Researcher: A tyrosine sits in a loop of our target, a HIT domain-containing protein from an Acidimicrobiaceae bacterium, offering both an aromatic ring and a hydroxyl.

The target sequence is MDRIWAGWRSAYLSGELNLQDKPLGCVLCTIAGASSETADQDSLAASELLIVHRGASSTVALNLYPYTSGHLLVIPHRHVSELDALVESERSEMFELANAATIALSKSHRAQGFNIGMNLGGAAGAAIKDHIHMHVVPRFVGDANFMTTTADARVLPEALTETLEKVRGAWKSTGCS

The starting 78-residue minibinder is QRRRSEAETDQLILEVRFFRVLYNRAKPENREELVEQFADDIEEMLKDASDDDKAKIRRYMREGDFDSLKRLIDELIQ

Computed backbone of the complex, before any changes:
Amino acid sequence: MDRIWAGWRSAYLSGELNLQDKPLGCVLCTIAGASSETADQDSLAASELLIVHRGASSTVALNLYPYTSGHLLVIPHRHVSELDALVESERSEMFELANAATIALSKSHRAQGFNIGMNLGGAAGAAIKDHIHMHVVPRFVGDANFMTTTADARVLPEALTETLEKVRGAWKSTGCS
Amino acid sequence: QRRRSEAETDQLILEVRFFRVLYNRAKPENREELVEQFADDIEEMLKDASDDDKAKIRRYMREGDFDSLKRLIDELIQ
């Protein structure tokens, strides 16, 4: 019931009924806006929204609902839902930031592998389908088996504030601007 | 009756904090949409709470009464 009408609510949140580029109430737009309001990515406001790094056209933040510790999102600043609505420089920067993310997570968490991708549209399982974003998921040998053997349990291996500090520290050494 | 894990408690506290920051940054006319989205998640994490407590949570979120929200959440996770 509630999820059936969520499509209309998501369109309203996306600003499709609004003359401004930024939709009112979009979580990813708010994260992107907060990243632009500070001179320092380590500010209290940026830390409360788990922001790791602000790039020119995209922001990197921790996922509030991580699959593994260090699960990052690369979030374009513009509120668009389609991959082809991004311009070339935006798509290029998203992959540059994903690359920097893998370098940082290799240092901060000794990640042994990564899944990098986007869930485009509701059929792909996107929870937020009106604001495109890229996932960078660090992987560890046995993490899938651990999830299976603990059936019905979500494992949160470390506090997100601790993860944030580790990834931010490692991000500084990636050379990504 | 299953006790809430430390990890589940930490996640709930972080989500409430996240909501507070987003609510305060949103224009007033757009706050209802944030409330709807976050209240569903919070109520699911507190699915064993009474309907009355869930109604209070949604009301406090809608009103931006974060002190009352924090107190009620703290009581429910003890």
């Amino acid at each position: 019931m509630d999820r059936i009408w969520a499509g209309w609510r998501s369109a309203y949140l996306s600003g499709e009924l609004n003359l401004q580029d930024k939709p009112l109430g979009c979580v990813l737009c708010t994260i992107a806006g907060a990243s632009s309001e500070t001179a320092d990515q380590d500010s209290l406001a940026a830390s409360e929204l788990l922001i790791v790094h602000r790039g020119a056209s995209s922001t990197v933040a921790l996922n509030l609902y991580p699959y593994t510790s260090g699960h990052l999102l690369v979030i374009p600043h513009r509120h668009v839902s389609e991959l082809d609505a991004l311009v070339e420089s935006e798509r290029s920067e998203m992959f540059e930031l994903a690359n920097a993310a893998t370098i940082a997570l290799s240092k901060s968490h000794r990640a042994q592998g990564f899944n990098i991708g986007m869930n485009l549209g509701g059929a792909a399982g996107a929870a937020i389908k009106d604001h495109i974003h890229m996932h960078v998921v660090p992987r560890f040998v046995g993490d899938a088996n651990f999830m299976t053997t603990t059936a019905d349990a979500r494992v949160l291996p470390e506090a997100l504030t601790e993860t944030l500090e580790k990834v931010r520290g490692a991000w500084k050494s990636t050379g990504c601007s | 009756q299953r006790r809430r894990s430390e990890a589940e408690t930490d996640q709930l506290i972080l989500e409430v904090r996240f909501f507070r920051v987003l609510y305060n940054r949103a224009k007033p006319e757009n706050r209802e949409e944030l409330v709807e989205q976050f209240a569903d998640d919070i109520e699911e994490m507190l699915k064993d709470a009474s309907d009355d407590d869930k109604a209070k949570i949604r009301r406090y979120m809608r009103e931006g009464d974060f002190d009352s929200l924090k107190r009620l959440i703290d009581e429910l996770i003890q």

How do they meet?

Modeller: Every structure and binding effect here is inferred by computation, not observed. The binder's first helix lays Phe18 against the target's Ile31, Leu49, Leu50 and Leu64, with Leu14, Val21 and Leu22 making nonpolar contacts alongside. Binder Glu15 and Asp41 hydrogen-bond to that tyrosine, Tyr65, while Arg20 and Arg25 form salt bridges with target Glu48 and Glu37.

Researcher: That design is our baseline, and each round mutates whichever binder holds that place. Would glutamate 29 to leucine with aspartate 41 to proline bind better or worse?

Modeller: Neither; the prediction is about the same. Glu29 has no steady contact to lose. Proline cannot reproduce Asp41's hydrogen bond to target Tyr65 and tends to disrupt helices, but the variant's placement is too uncertain to say what happens. The baseline stays.

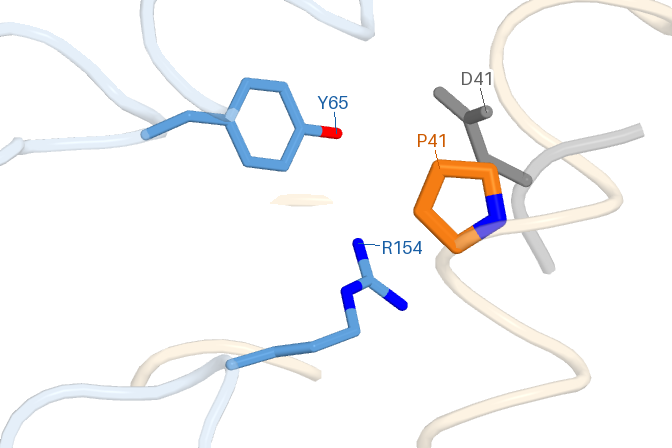
Aspartate 41 to proline near target Tyr65 and Arg154, with the old side chain gray, the new one orange and target residues blue. Dashes in these pictures mark polar contacts in a single prediction; a bond that most other predictions lack is treated as absent in the text.

Researcher: Should glutamate 29 to arginine with glutamate 33 to aspartate be considered a downgrade?

Modeller: No, it is predicted to be a lateral move, and we keep the baseline. Neither glutamate holds the target steadily, which may be why reversing one charge and shortening the other side chain matters little. The new contacts are uncertain.

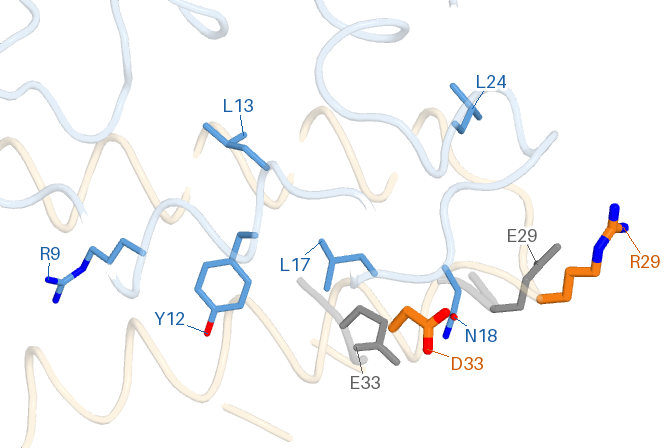
Glutamate 29 to arginine and glutamate 33 to aspartate, with target Arg9, Tyr12 and Leu24.

Researcher: Does alanine 7 to tryptophan with lysine 27 to glutamate compromise binding?

Modeller: No, it matches the baseline in the model and is not adopted. Ala7 only grazes target Leu156, whereas the large tryptophan rests on Val155. Binder residue 27 loses its contact with target Leu24, and the pose shifts. Gain and loss may cancel.

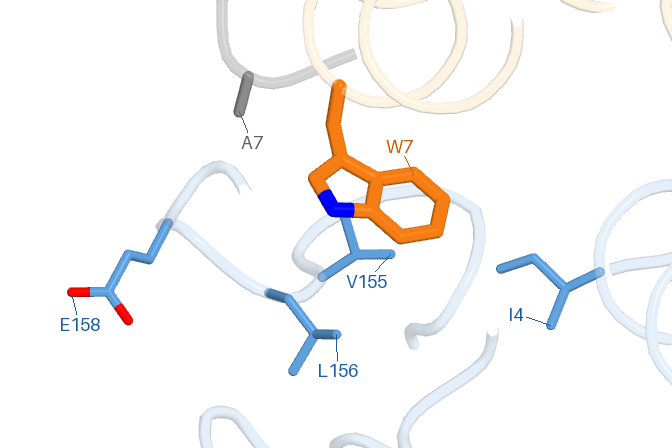
Alanine 7 to tryptophan beside target Val155, Leu156 and Glu158.

Researcher: Would leucine 14 to threonine, phenylalanine 18 to histidine and glutamate 75 to arginine together bind better or worse?

Modeller: Worse, by prediction, so they are dropped. Leu14 lies against target Leu160 and Phe18 against the nonpolar cluster, while Glu75 has no regular partner. Polar replacements probably suit those greasy surfaces poorly, though there is no reliable pose and no single mutation can be blamed.

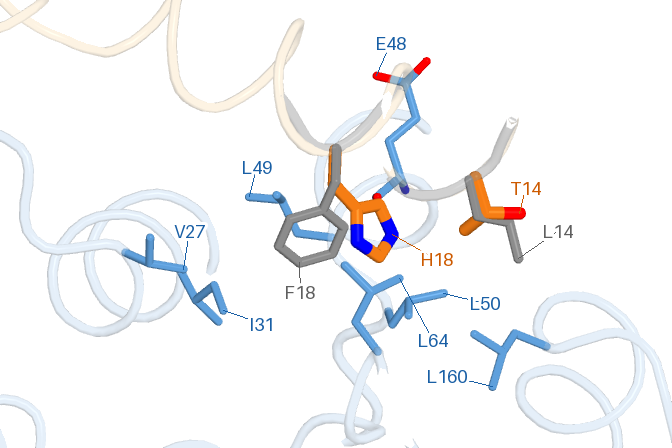
Leucine 14 to threonine and phenylalanine 18 to histidine, laid onto the earlier pose near target Ile31, Leu49, Leu50, Leu64 and Leu160.

Researcher: Is the combination of asparagine 30 to phenylalanine, leucine 34 to lysine and aspartate 40 to glutamate a downgrade?

Modeller: No, the computed result is essentially level, and the baseline stands. Asn30 touches target Leu24, Leu34 brushes Gly25, and Asp40 has no lasting contact. The variant does not settle convincingly, so whether the new ring finds Leu24 is unknown.

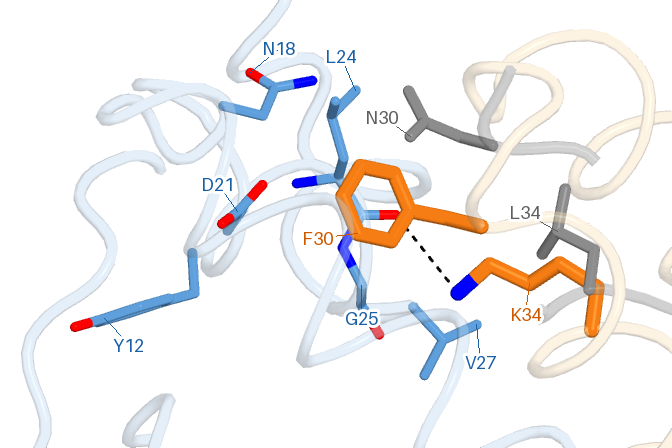
Asparagine 30 to phenylalanine and leucine 34 to lysine near target Leu24, Gly25 and Val27.

Researcher: Does glutamate 15 to lysine with glutamate 33 to glutamine compromise binding?

Modeller: No, predicted binding holds even, leaving the baseline in place. Lysine's long chain still lies on target Leu64 and Tyr65, but the hydrogen bond to Tyr65 goes. Binder Gln33 and Asn30 both gain contact with target Gly25, perhaps compensating.

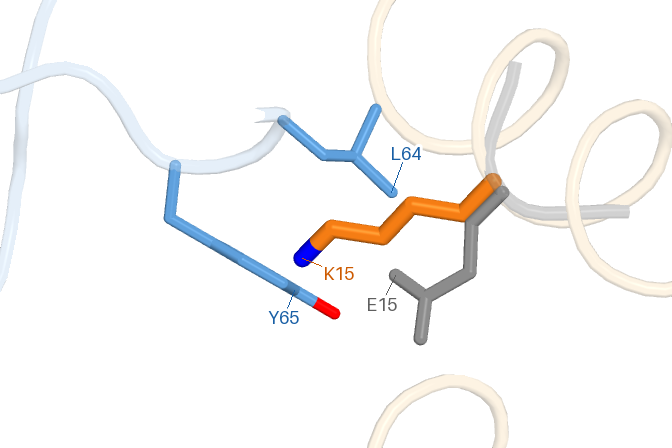
Glutamate 15 to lysine against target Leu64 and Tyr65.

Researcher: Would glutamate 33 to aspartate, glutamate 36 to arginine and aspartate 40 to asparagine bind better or worse?

Modeller: They are expected to bind worse, and we leave them behind. None of the original residues engages the target steadily, and the variant has no dependable pose, so contacts do not explain the decline.

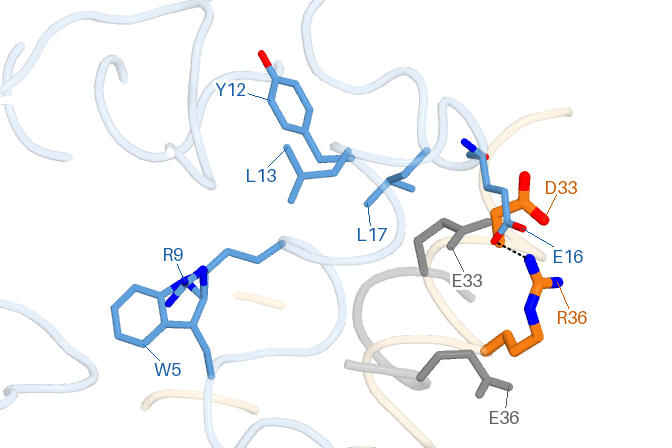
Glutamate 33 to aspartate and glutamate 36 to arginine, with target Arg9, Tyr12 and Glu16.

Researcher: Should we count methionine 45 to arginine with aspartate 67 to alanine as a downgrade?

Modeller: No, a predicted upgrade, and the new baseline. Met45 has no steady partner, while arginine just reaches target Tyr65, Arg154 and Val155. Position 67 stays out of contact, and binder Lys27 leaves target Leu24. Arginine's reach may help, but such light contacts explain little.

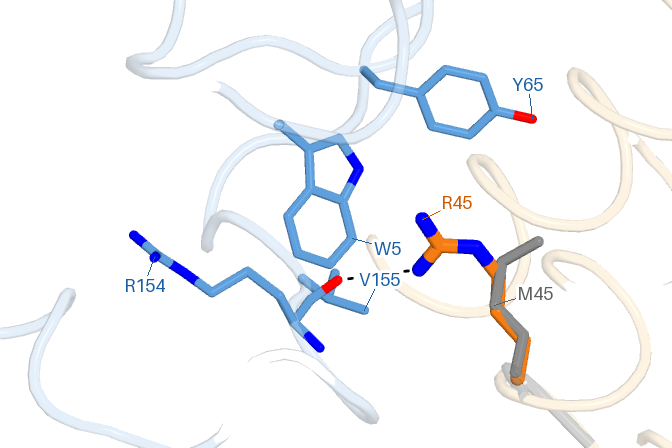
Methionine 45 to arginine near target Tyr65, Arg154 and Val155, with the old binder laid onto the new pose.

Researcher: Do leucine 14 to valine, glutamine 37 to phenylalanine and aspartate 40 to glycine compromise binding?

Modeller: No, they bring a large predicted improvement, and all carry forward. Unlike Gln37, Phe37 settles against target Tyr65, plausibly a favorable meeting of aromatic rings. The smaller Val14 keeps target Leu50 but gives up Leu160 and Thr161, and position 40 remains unengaged. The pose shifts and binder Asp41 loses its hydrogen bond to Tyr65, so the ring cannot take sole credit.

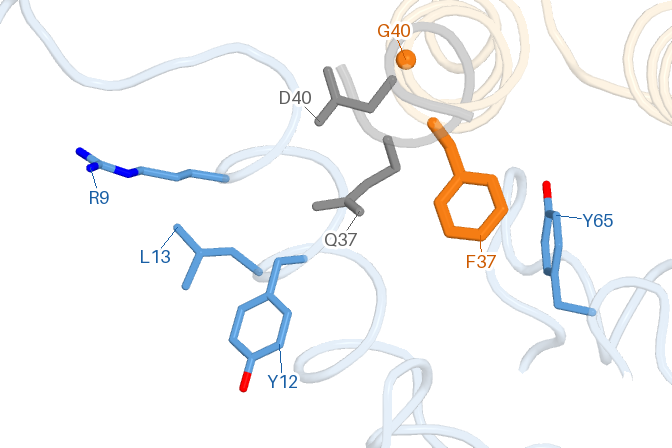
Glutamine 37 to phenylalanine and aspartate 40 to glycine, with target Arg9, Tyr12 and Tyr65.

Researcher: Would alanine 7 to proline, valine 35 to alanine and glutamate 36 to aspartate bind better or worse?

Modeller: Better, in the model, making this the baseline. Ala7 has no steady contact in the current pose, but proline nestles against target Pro157 and Glu158. Its compact ring may suit that loop, and proline is often tolerated near a helix's start. Positions 35 and 36 stay out of contact, though indirect effects are possible.

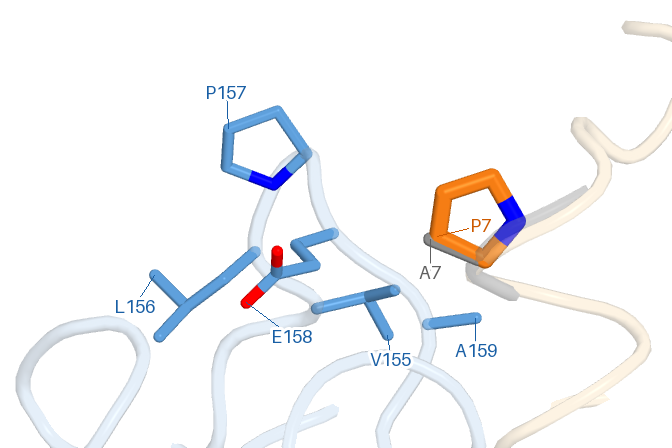
Alanine 7 to proline beside target Pro157 and Glu158, with the old binder laid onto the new pose.

Researcher: Is glutamate 32 to lysine with glutamate 33 to glycine a downgrade?

Modeller: No, it is computed to be an upgrade, and we adopt both. Position 32 has no steady partner either way. Glu33 skims target Glu16 and Leu17, whereas Gly33 skims Pro23 and Leu24. Elsewhere, binder Arg45 gains a hydrogen bond to the backbone of target Arg154. Shedding negative charge or bulk may let the helix seat more comfortably.

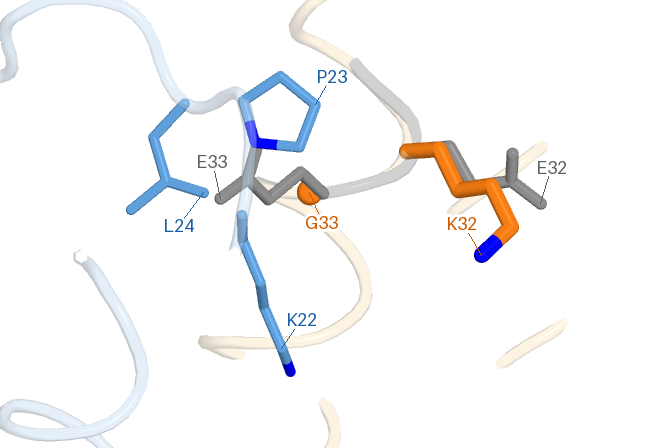
Glutamate 32 to lysine and glutamate 33 to glycine near target Lys22, Pro23 and Leu24.

Researcher: Does phenylalanine 18 to arginine with valine 21 to tyrosine compromise binding?

Modeller: Yes, predicted binding is far worse, so the baseline stays. Phe18 covers target Ile31, Leu49, Leu50 and Leu64, and Val21 fits against Glu48 and Leu49. No trustworthy pose emerges. Burying a charge among those nonpolar residues is probably costly, consistent with the histidine round, and tyrosine may also crowd valine's place.

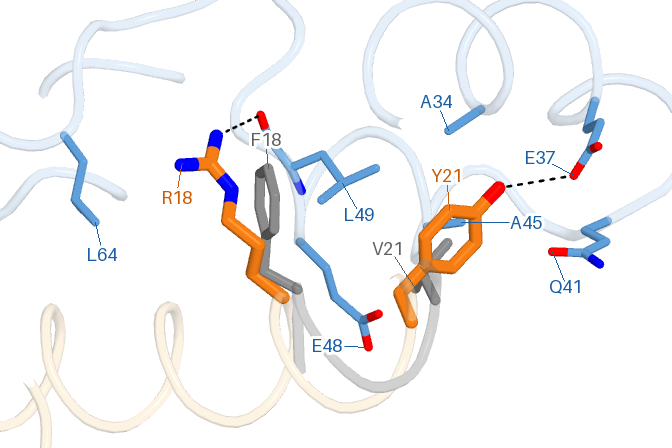
Phenylalanine 18 to arginine and valine 21 to tyrosine, with target Glu48, Leu49 and Leu64.

Researcher: Would phenylalanine 19 to alanine with phenylalanine 37 to histidine bind better or worse?

Modeller: Neither; they are modelled as about equal to the baseline, which we retain. Position 19 has no regular target contact. His37 preserves the packing against target Tyr65, hydrogen-bonds to it and touches Trp8, while binder Asn30 bonds to the backbone of target Gly25. A polar ring seems acceptable here.

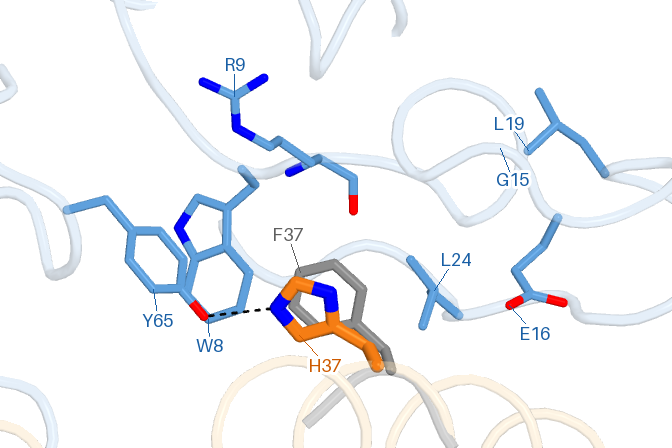
Phenylalanine 37 to histidine near target Trp8 and Tyr65.

Researcher: Should arginine 20 to lysine with glutamate 44 to phenylalanine be considered a downgrade?

Modeller: Yes, a predicted downgrade, and it is set aside. Lysine keeps the positive charge but loses Arg20's salt bridge to target Glu48, perhaps lacking arginine's reach and forked tip. Phe44 leans on target Arg154 as Glu44 does, but without the complementary charge. Either change could contribute.

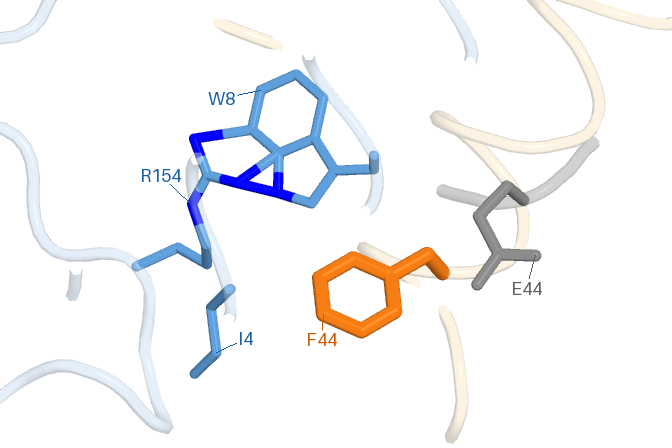
Glutamate 44 to phenylalanine beside target Arg154, Ile4 and Trp8.

Researcher: Do valine 14 to threonine, phenylalanine 37 to histidine and aspartate 52 to glutamate compromise binding?

Modeller: Yes, according to the prediction, so none is kept. Thr14 retains Val14's present contacts, target Leu50 and Leu160, but brings a hydroxyl to them. This time His37 leaves Tyr65 for target Ala11 and Leu24, and position 52 stays unengaged. Binder Arg45 loses its backbone bond, although Gln11 gains target Val155 and Asp41 bonds to Tyr65 again. Histidine was tolerated before and both Thr14 variants decline, which makes threonine a suspect without isolating it.

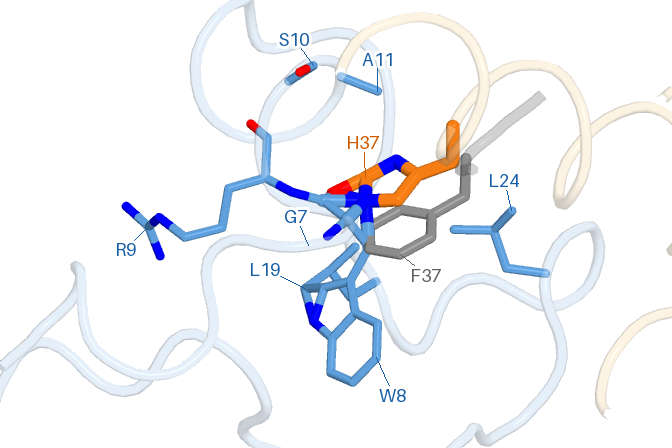
Phenylalanine 37 to histidine, with target Trp8, Ala11 and Leu24.

Researcher: Would proline 7 to isoleucine with glutamate 29 to aspartate bind better or worse?

Modeller: Neither; expected binding is about the same, and the baseline holds. Ile7 keeps target Pro157 and Glu158 and adds Ala159, while position 29 still just brushes Pro23. Binder Glu8, Phe37 and Phe38 lose their contacts with target Val155, Tyr65 and Leu64 respectively, possibly offsetting that gain.

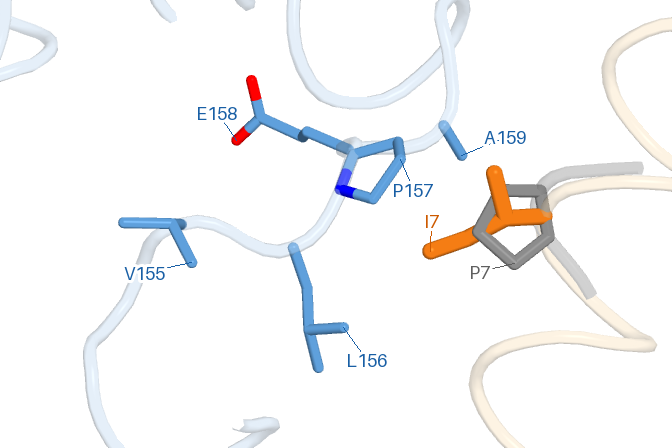
Proline 7 to isoleucine along target Pro157, Glu158 and Ala159.

Researcher: Which design comes out best overall?

Modeller: The one completed by Lys32 and Gly33, which also carries Pro7, Val14, Ala35, Asp36, Phe37, Gly40, Arg45 and Ala67. It is predicted to bind far better than the start, with a confidently modelled interface.

Its sequence is QRRRSEPETDQLIVEVRFFRVLYNRAKPENRKGLADFFAGDIEERLKDASDDDKAKIRRYMREGDFASLKRLIDELIQ

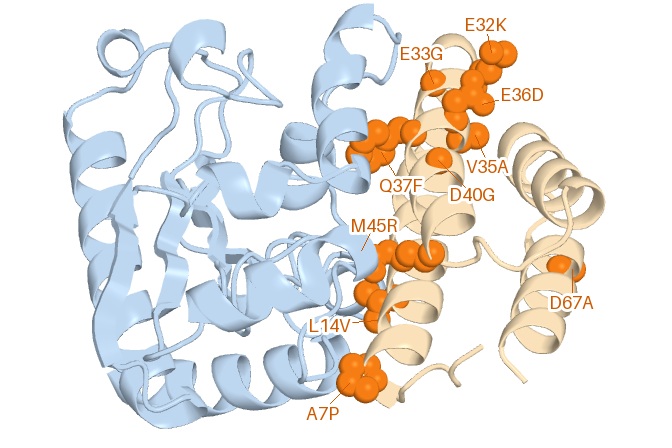
The final complex, with the target pale blue, the binder pale orange and side chains that differ from the start as orange spheres.

Researcher: What does this target want from a binder?

Modeller: The predictions favor a nonpolar stripe on the first helix: Phe18 on target Ile31, Leu49, Leu50 and Leu64, flanked by compact Val14 and Val21, with Leu22 against Val27 and Thr30. Proline or isoleucine at binder position 7 suits the loop around target Pro157.

Polar residues border that stripe. Binder Arg20 and Arg25 pair with target Glu48 and Glu37, Asp10 hydrogen-bonds to Leu160 and Thr161, and Gln11 to the backbone of Leu64. Target Tyr65 takes a hydrogen bond from binder Glu15 and a ring at position 37, preferably phenylalanine for consistent packing. Binder Glu44 and Arg45 meet target Arg154.

The predictions argue against polar or charged side chains at binder positions 14 and 18, and for caution about enlarging Val21 or replacing Arg20 or Glu44. Since every round combines mutations, these individual preferences remain inferences.